The target is a DUF6916 domain-containing protein from Gammaproteobacteria, or possibly one domain of it: MPEKLSLAELTKEMFSDYLGETFRLHLDNGDKIDMTLEEVTASRSHPIKGKEPTRQPFSILFCGPPPVLPQRMYTFEQEKMGMIENRFIVPIGEDQKGVYYQAVFS

The starting design is a 94-residue minibinder: MDEYIDELFRRLGIDGELSEENRRILRRDVRLFFEVLEEEEDEDMIYLIVKNLMAYLEFLEKAGRIPFVFSSDEDRDEFIDSLLEIVRRFRRRR

The site is a largely hydrophobic stretch of the target's strands and neighboring loops. The binder's helix 2 faces target Q71, R72, F88 and V90. Its helix 3 runs from target P57 and V104, across V90, to P91, I92 and G93. All structures here are computed, as is every verdict on whether an edit helps, hurts or preserves binding.

Each step edits the parent sequence, meaning the best design so far. Edited positions always belong to the binder.

## Step 1

When D29→N/V36→L/Y47→K is introduced, the predicted complex is far weaker. In the parent, D29 meets target Q71, V36 rests on target F88, and Y47 only grazes target R44. The variant has no reliable placement, so its contacts can't tell us which edit is responsible.

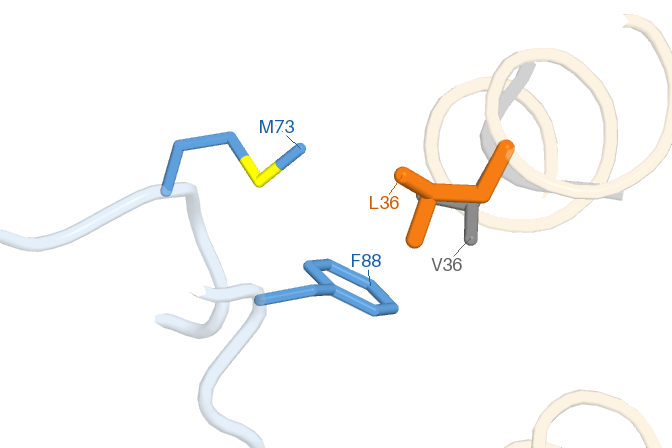
V36→L near target M73 and F88, overlaid on the parent's pose, with the old side chain gray, the new one orange and target residues blue. Dashes in these pictures mark polar contacts in a single prediction; the text counts only contacts that most of the models share.

## Step 2

We try L32→I/L48→N/A55→Q, and modelled binding drops. I32 keeps target F88 but loses R72. The smaller, polar N48 keeps target V104 but gives up P57 and F58. New hydrogen bonds, from Q55 to target Q102 and from binder D42 to target S106, apparently don't make up for the lost packing.

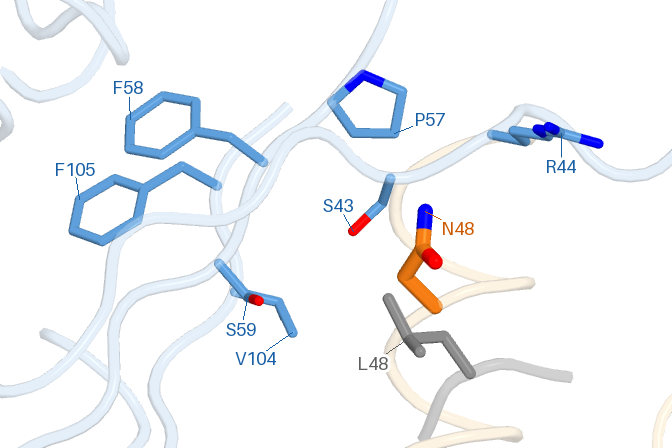
L48→N among target P57, F58, V104 and their neighbors.

## Step 3

Should I49→Y be made, recognition of the target is expected to deteriorate sharply. I49 only brushes target V104, while the larger tyrosine reaches both V104 and F88. Meanwhile binder F33 loses its packing against target Q71 and F88, and binder D29 against Q71. The new ring may be crowding helix 2 out of place.

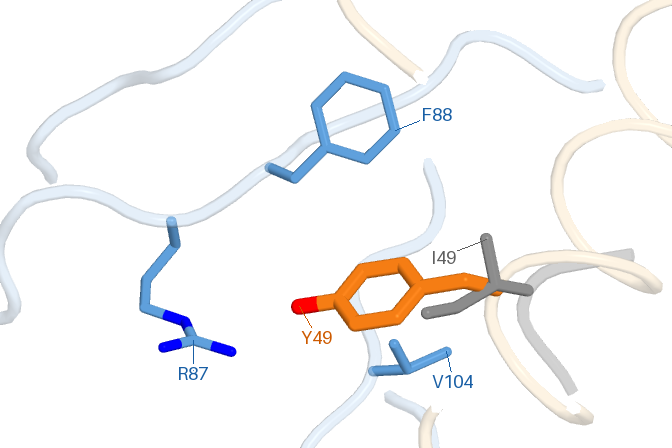
I49→Y beside target R87, F88 and V104.

## Step 4

Due to D29→L, the predicted interaction is badly undermined. D29 lies against target Q71 and makes a backbone hydrogen bond with it, whereas the leucine variant finds no convincing docking position. Something about aspartate, perhaps its short, charged side chain, seems to suit this polar spot.

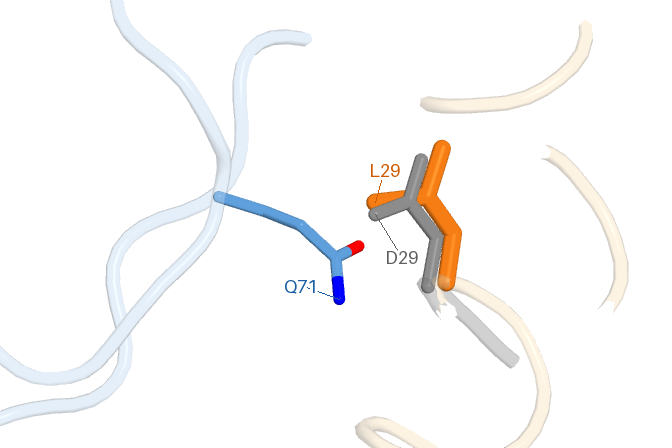
D29→L next to target Q71, overlaid on the parent's pose.

## Step 5

With L48→M/I49→Y/N52→Q, the modelled association improves, and this becomes the parent sequence. The flexible M48 keeps target P57, F58 and V104 and adds S43 and S59. Q52, a carbon longer than asparagine, stays on target V90 and hydrogen-bonds to both the backbone and side chain of target Q102.

Y49, so costly alone, now rests on target V104 without reaching F88, and helix 2 keeps its contacts. The credit belongs to the combination.

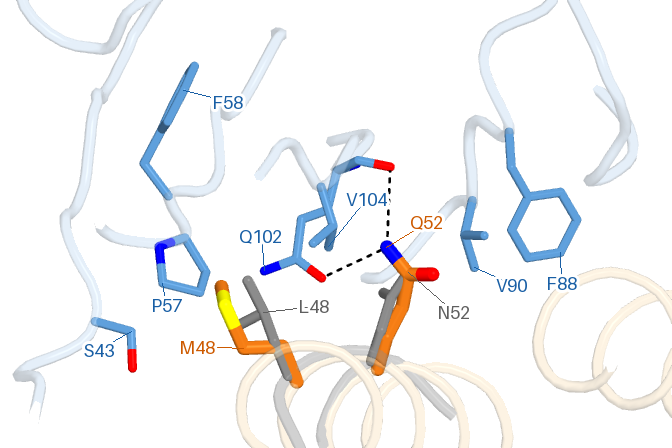
L48→M and N52→Q with target P57, F58, V90, Q102 and V104.

## Step 6

For D29→N/F33→K/Q52→M, predicted affinity is far down, and no dependable pose emerges. The edits remove the aspartate beside target Q71, put a charge where F33 covered target F88 and V90, and take away the amide that bonded to target Q102. Any of these could contribute.

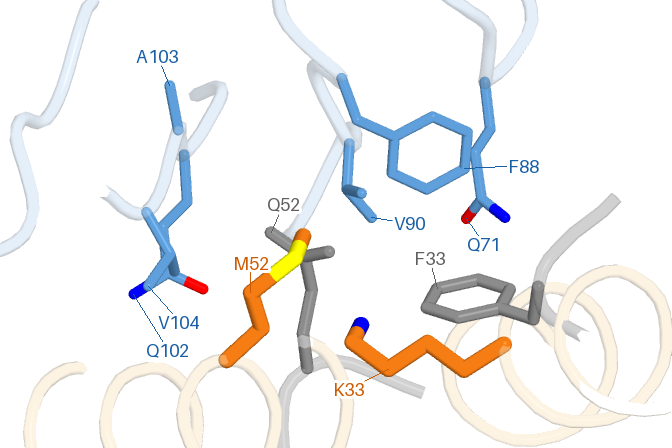
Q52→M and F33→K near target Q71, F88, V90 and Q102.

## Step 7

When Q52→R is introduced, the computed complex is much weaker and can't be placed with confidence. Glutamine fits between target V90 and Q102 in the middle of the interface. Arginine can also donate hydrogen bonds, but it is probably too long, or its charge too costly to bury here.

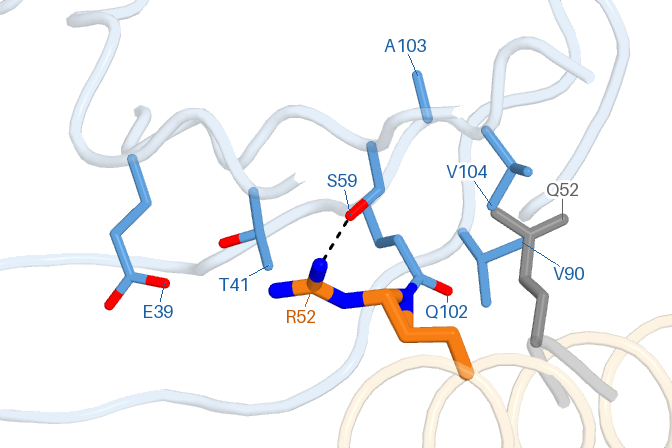
Q52→R with target V90, Q102, V104 and surrounding residues.

## Step 8

We try M45→I/A55→W/F59→P, and modelled binding falls steeply, leaving no credible pose. In the parent, M45 lies on target P57 and V104 through S106, A55 on I92, and F59 on V68 and P91 through G93. Proline is a natural suspect because it disrupts helices, but the edits aren't separated.

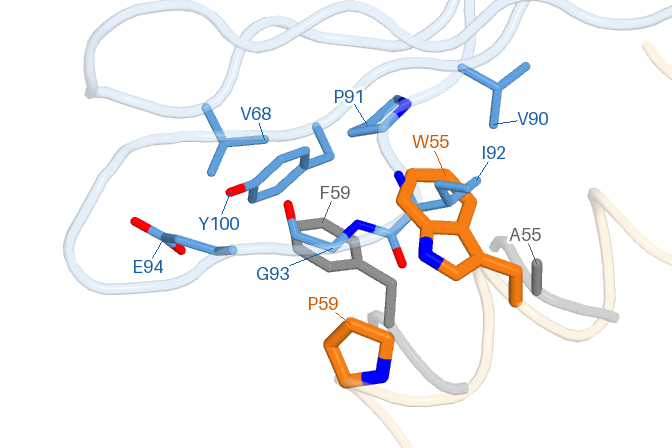
F59→P and A55→W near target V68, P91, I92 and G93, overlaid on the parent's pose.

## Step 9

Should V36→L be made, recognition is predicted to continue about unaltered. Leucine offers target F88 the same kind of hydrophobic contact as valine, and binder L32 loses target R72 at no evident cost. This suggests the other edits caused the trouble in step 1, though the parent has since changed. We keep V36.

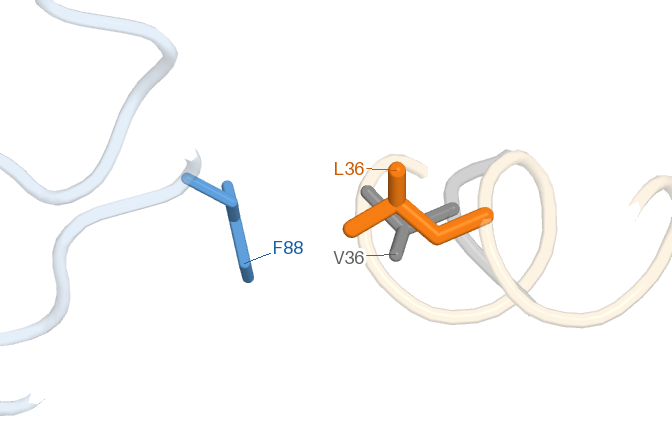
V36→L against target F88.

## Step 10

Due to L32→F, the modelled interaction is weakened. Phenylalanine keeps target F88 and loses R72. That same loss was harmless in step 9, so the contacts don't explain the result. A rigid ring may simply fit less well than leucine.

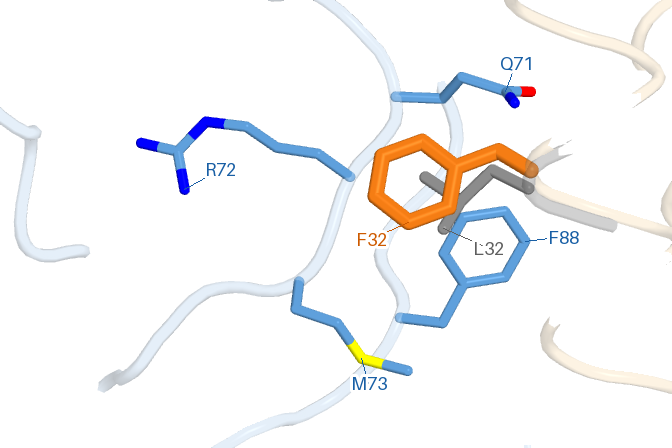
L32→F beside target Q71, R72, M73 and F88.

## Step 11

With F33→N/M48→L/Q52→G, the predicted association deteriorates greatly. N33 hydrogen-bonds to target Q71 but no longer reaches V90, and L48 retains only target P57 and V104. Glycine, with no side chain, leaves target V90 and Q102 almost untouched. Binder L32 also comes off target F88, so packing thins along both helices.

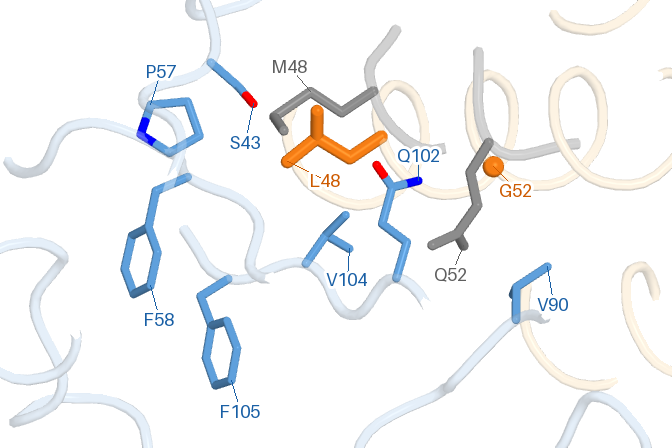
M48→L and Q52→G with target P57, F58, V90, Q102 and V104.

## Step 12

For M48→L/Q52→L/F68→L, predicted affinity is essentially flat, and the parent sequence stays. L48 covers most of what methionine did, missing target S59, while binder position 68 sits in a loop with no lasting target contact. L52 can't form glutamine's hydrogen bonds but nestles against target V90 and Q102. Filling that space with nonpolar bulk looks like a workable alternative.

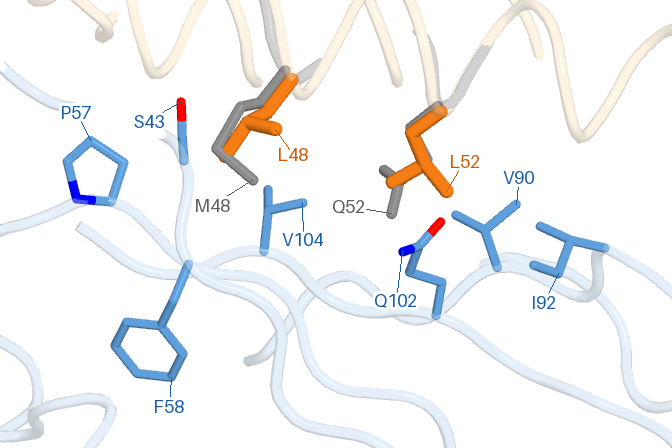
M48→L and Q52→L with target S43, P57, F58, V90 and Q102.

## Step 13

When D44→E/Y49→H/Y56→Q is introduced, the computed complex is weaker. E44 gains a hydrogen bond to target S43, and Q56 gains one to target Q71. However, Q56 loses the tyrosine's contact with target P91, H49 hardly reaches target V104, and binder F33 slips off target Q71 and F88. As in step 2, trading packing for polar contacts appears to be a poor bargain.

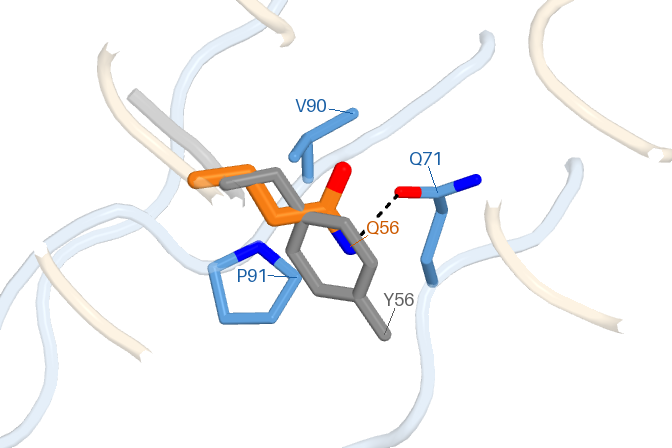
Y56→Q beside target Q71, V90 and P91.

## Step 14

We try L32→K/Q52→N/F59→L, and modelled binding drops as the binder adopts a different pose. K32 leaves target F88 for M73. N52 bonds to target R87 and the V104 backbone instead of Q102, and L59 moves from the patch around target P91 to V90 and Q102. These new partners reflect the whole binder shifting, so they say little about any one edit.

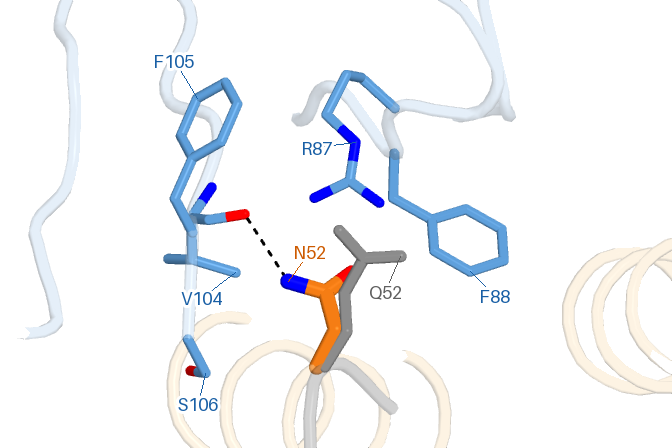
Q52→N near target R87, F88 and V104, with the old binder overlaid on the new pose.

## Step 15

Should D29→E/A55→G/F59→M be made, recognition is expected to deteriorate severely. E29 adds a hydrogen bond to target Q71, M59 keeps all of phenylalanine's partners, and G55 largely lets go of target I92. Those modest changes don't account for so large a fall. Glycine may loosen helix 3, or the longer acid may fit poorly at 29.

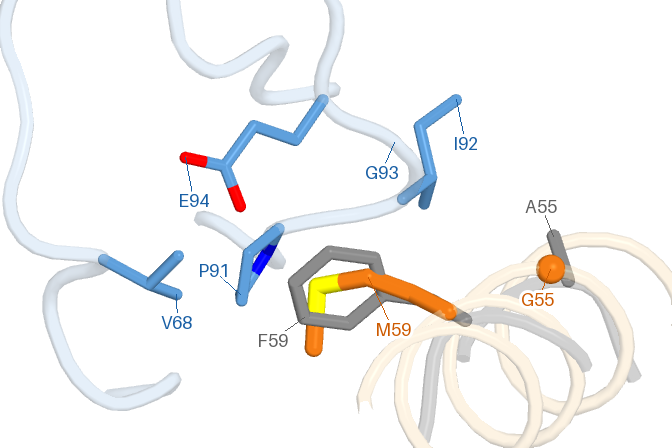
F59→M and A55→G with target V68, P91, I92, G93 and E94.

## Step 16

Due to A55→F, the predicted interaction is neither reinforced nor undermined. The ring touches target I92, just as alanine's methyl group does, and finds no new partner. There seems to be room for bulk here but no reward for it, so we keep A55.

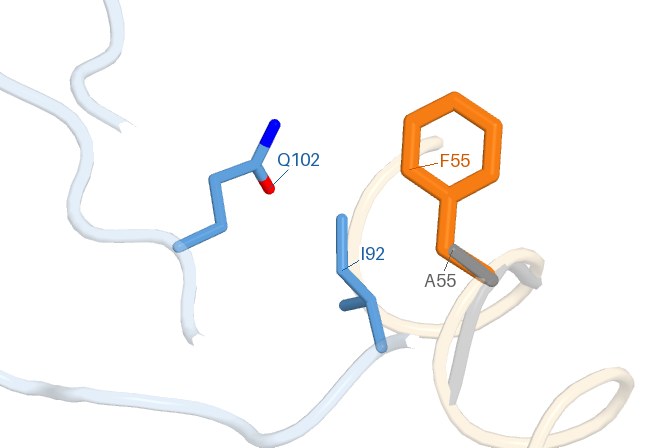
A55→F near target I92 and Q102.

## Step 17

With V36→T/D44→M/A55→V, the modelled association deteriorates drastically, and the pose becomes uncertain. Threonine brings a hydroxyl to target F88, methionine replaces an acid near target P57, and valine faces target I92. Threonine and valine both branch close to the backbone, which helices tend to disfavor, but the cause is unresolved.

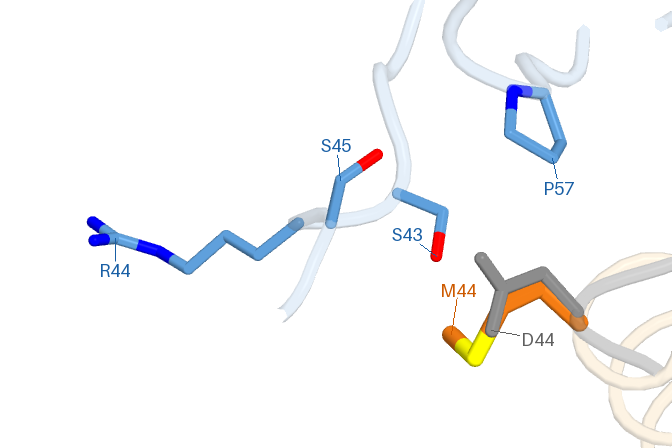
D44→M near target S43, R44, S45 and P57, overlaid on the parent's pose.

## Step 18

For D29→Y/Y49→F/Y56→F, predicted affinity is far down. Yet Y29 still meets target Q71, F49 still meets V104, and F56 still meets Q71, V90 and P91. Contacts offer no real explanation. Every variant replacing D29 has fared very badly, although the missing tyrosine hydroxyls could matter too.

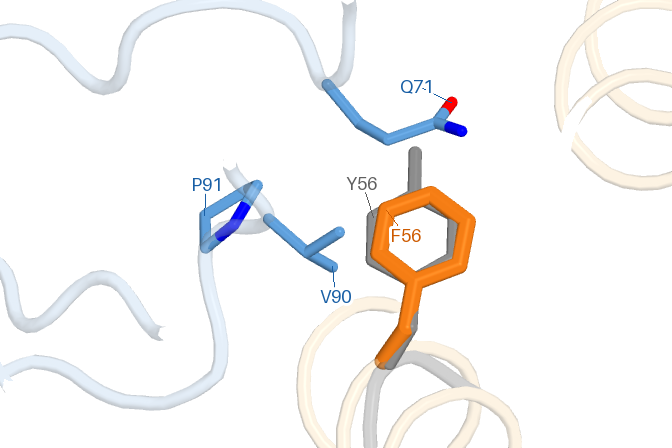
Y56→F against target Q71, V90 and P91.

## Step 19

When F33→H is introduced, the predicted complex is tighter, and the edit is carried forward. Histidine preserves the ring's contacts with target Q71, F88 and V90 while adding a hydrogen bond to Q71. Binder L32 shifts from target R72 to Q71, and binder D29 loses its backbone hydrogen bond, so that bond is unlikely to be why aspartate matters.

N33 also bonded to Q71 in step 11, amid other edits, but lost V90. Histidine probably succeeds by adding polarity without surrendering packing.

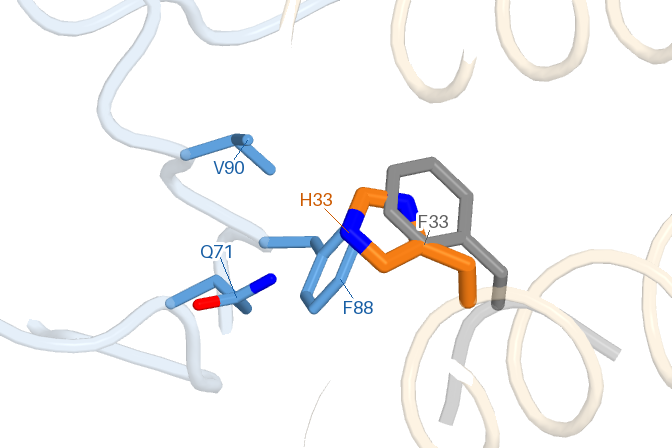
F33→H with target Q71, F88 and V90.

## The final design

The best design overall carries F33→H/L48→M/I49→Y/N52→Q: MDEYIDELFRRLGIDGELSEENRRILRRDVRLHFEVLEEEEDEDMIYMYVKQLMAYLEFLEKAGRIPFVFSSDEDRDEFIDSLLEIVRRFRRRR

It is predicted to bind better than the starting design, with a confidently modelled interface that also includes a salt bridge from binder D42 to target R55.

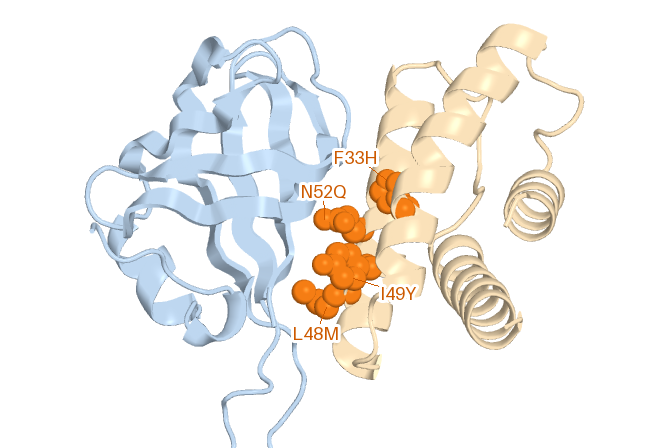
The whole final complex, with the target pale blue, the binder pale orange and side chains that differ from the start as orange spheres.

## What this target wants

The predictions favor continuous packing along both binder helices, with hydrogen bonds added where they don't cost that packing.

On helix 2, they favor aspartate at 29, leucine at 32, and valine or leucine at 36 against target F88. At 33, the best side chain tried is histidine, a ring that covers target F88 and V90 while bonding to Q71.

On helix 3, they favor methionine at 45 and methionine or leucine at 48, over target P57 and V104. Position 52 suits a medium-sized, uncharged side chain between target V90 and Q102: glutamine, or leucine in the combination tried. Y49 helps form the best design but is harmful alone in the starting sequence. Alanine is enough at 55. Y56 and F59 are worth keeping over target P91 and its neighbors, though neither was edited in isolation.

The clearest things to avoid are leucine at 29, phenylalanine at 32 and arginine at 52. The predictions also disfavor combinations that put glycine or proline into helix 3, or that exchange broad hydrophobic contact for scattered hydrogen bonds.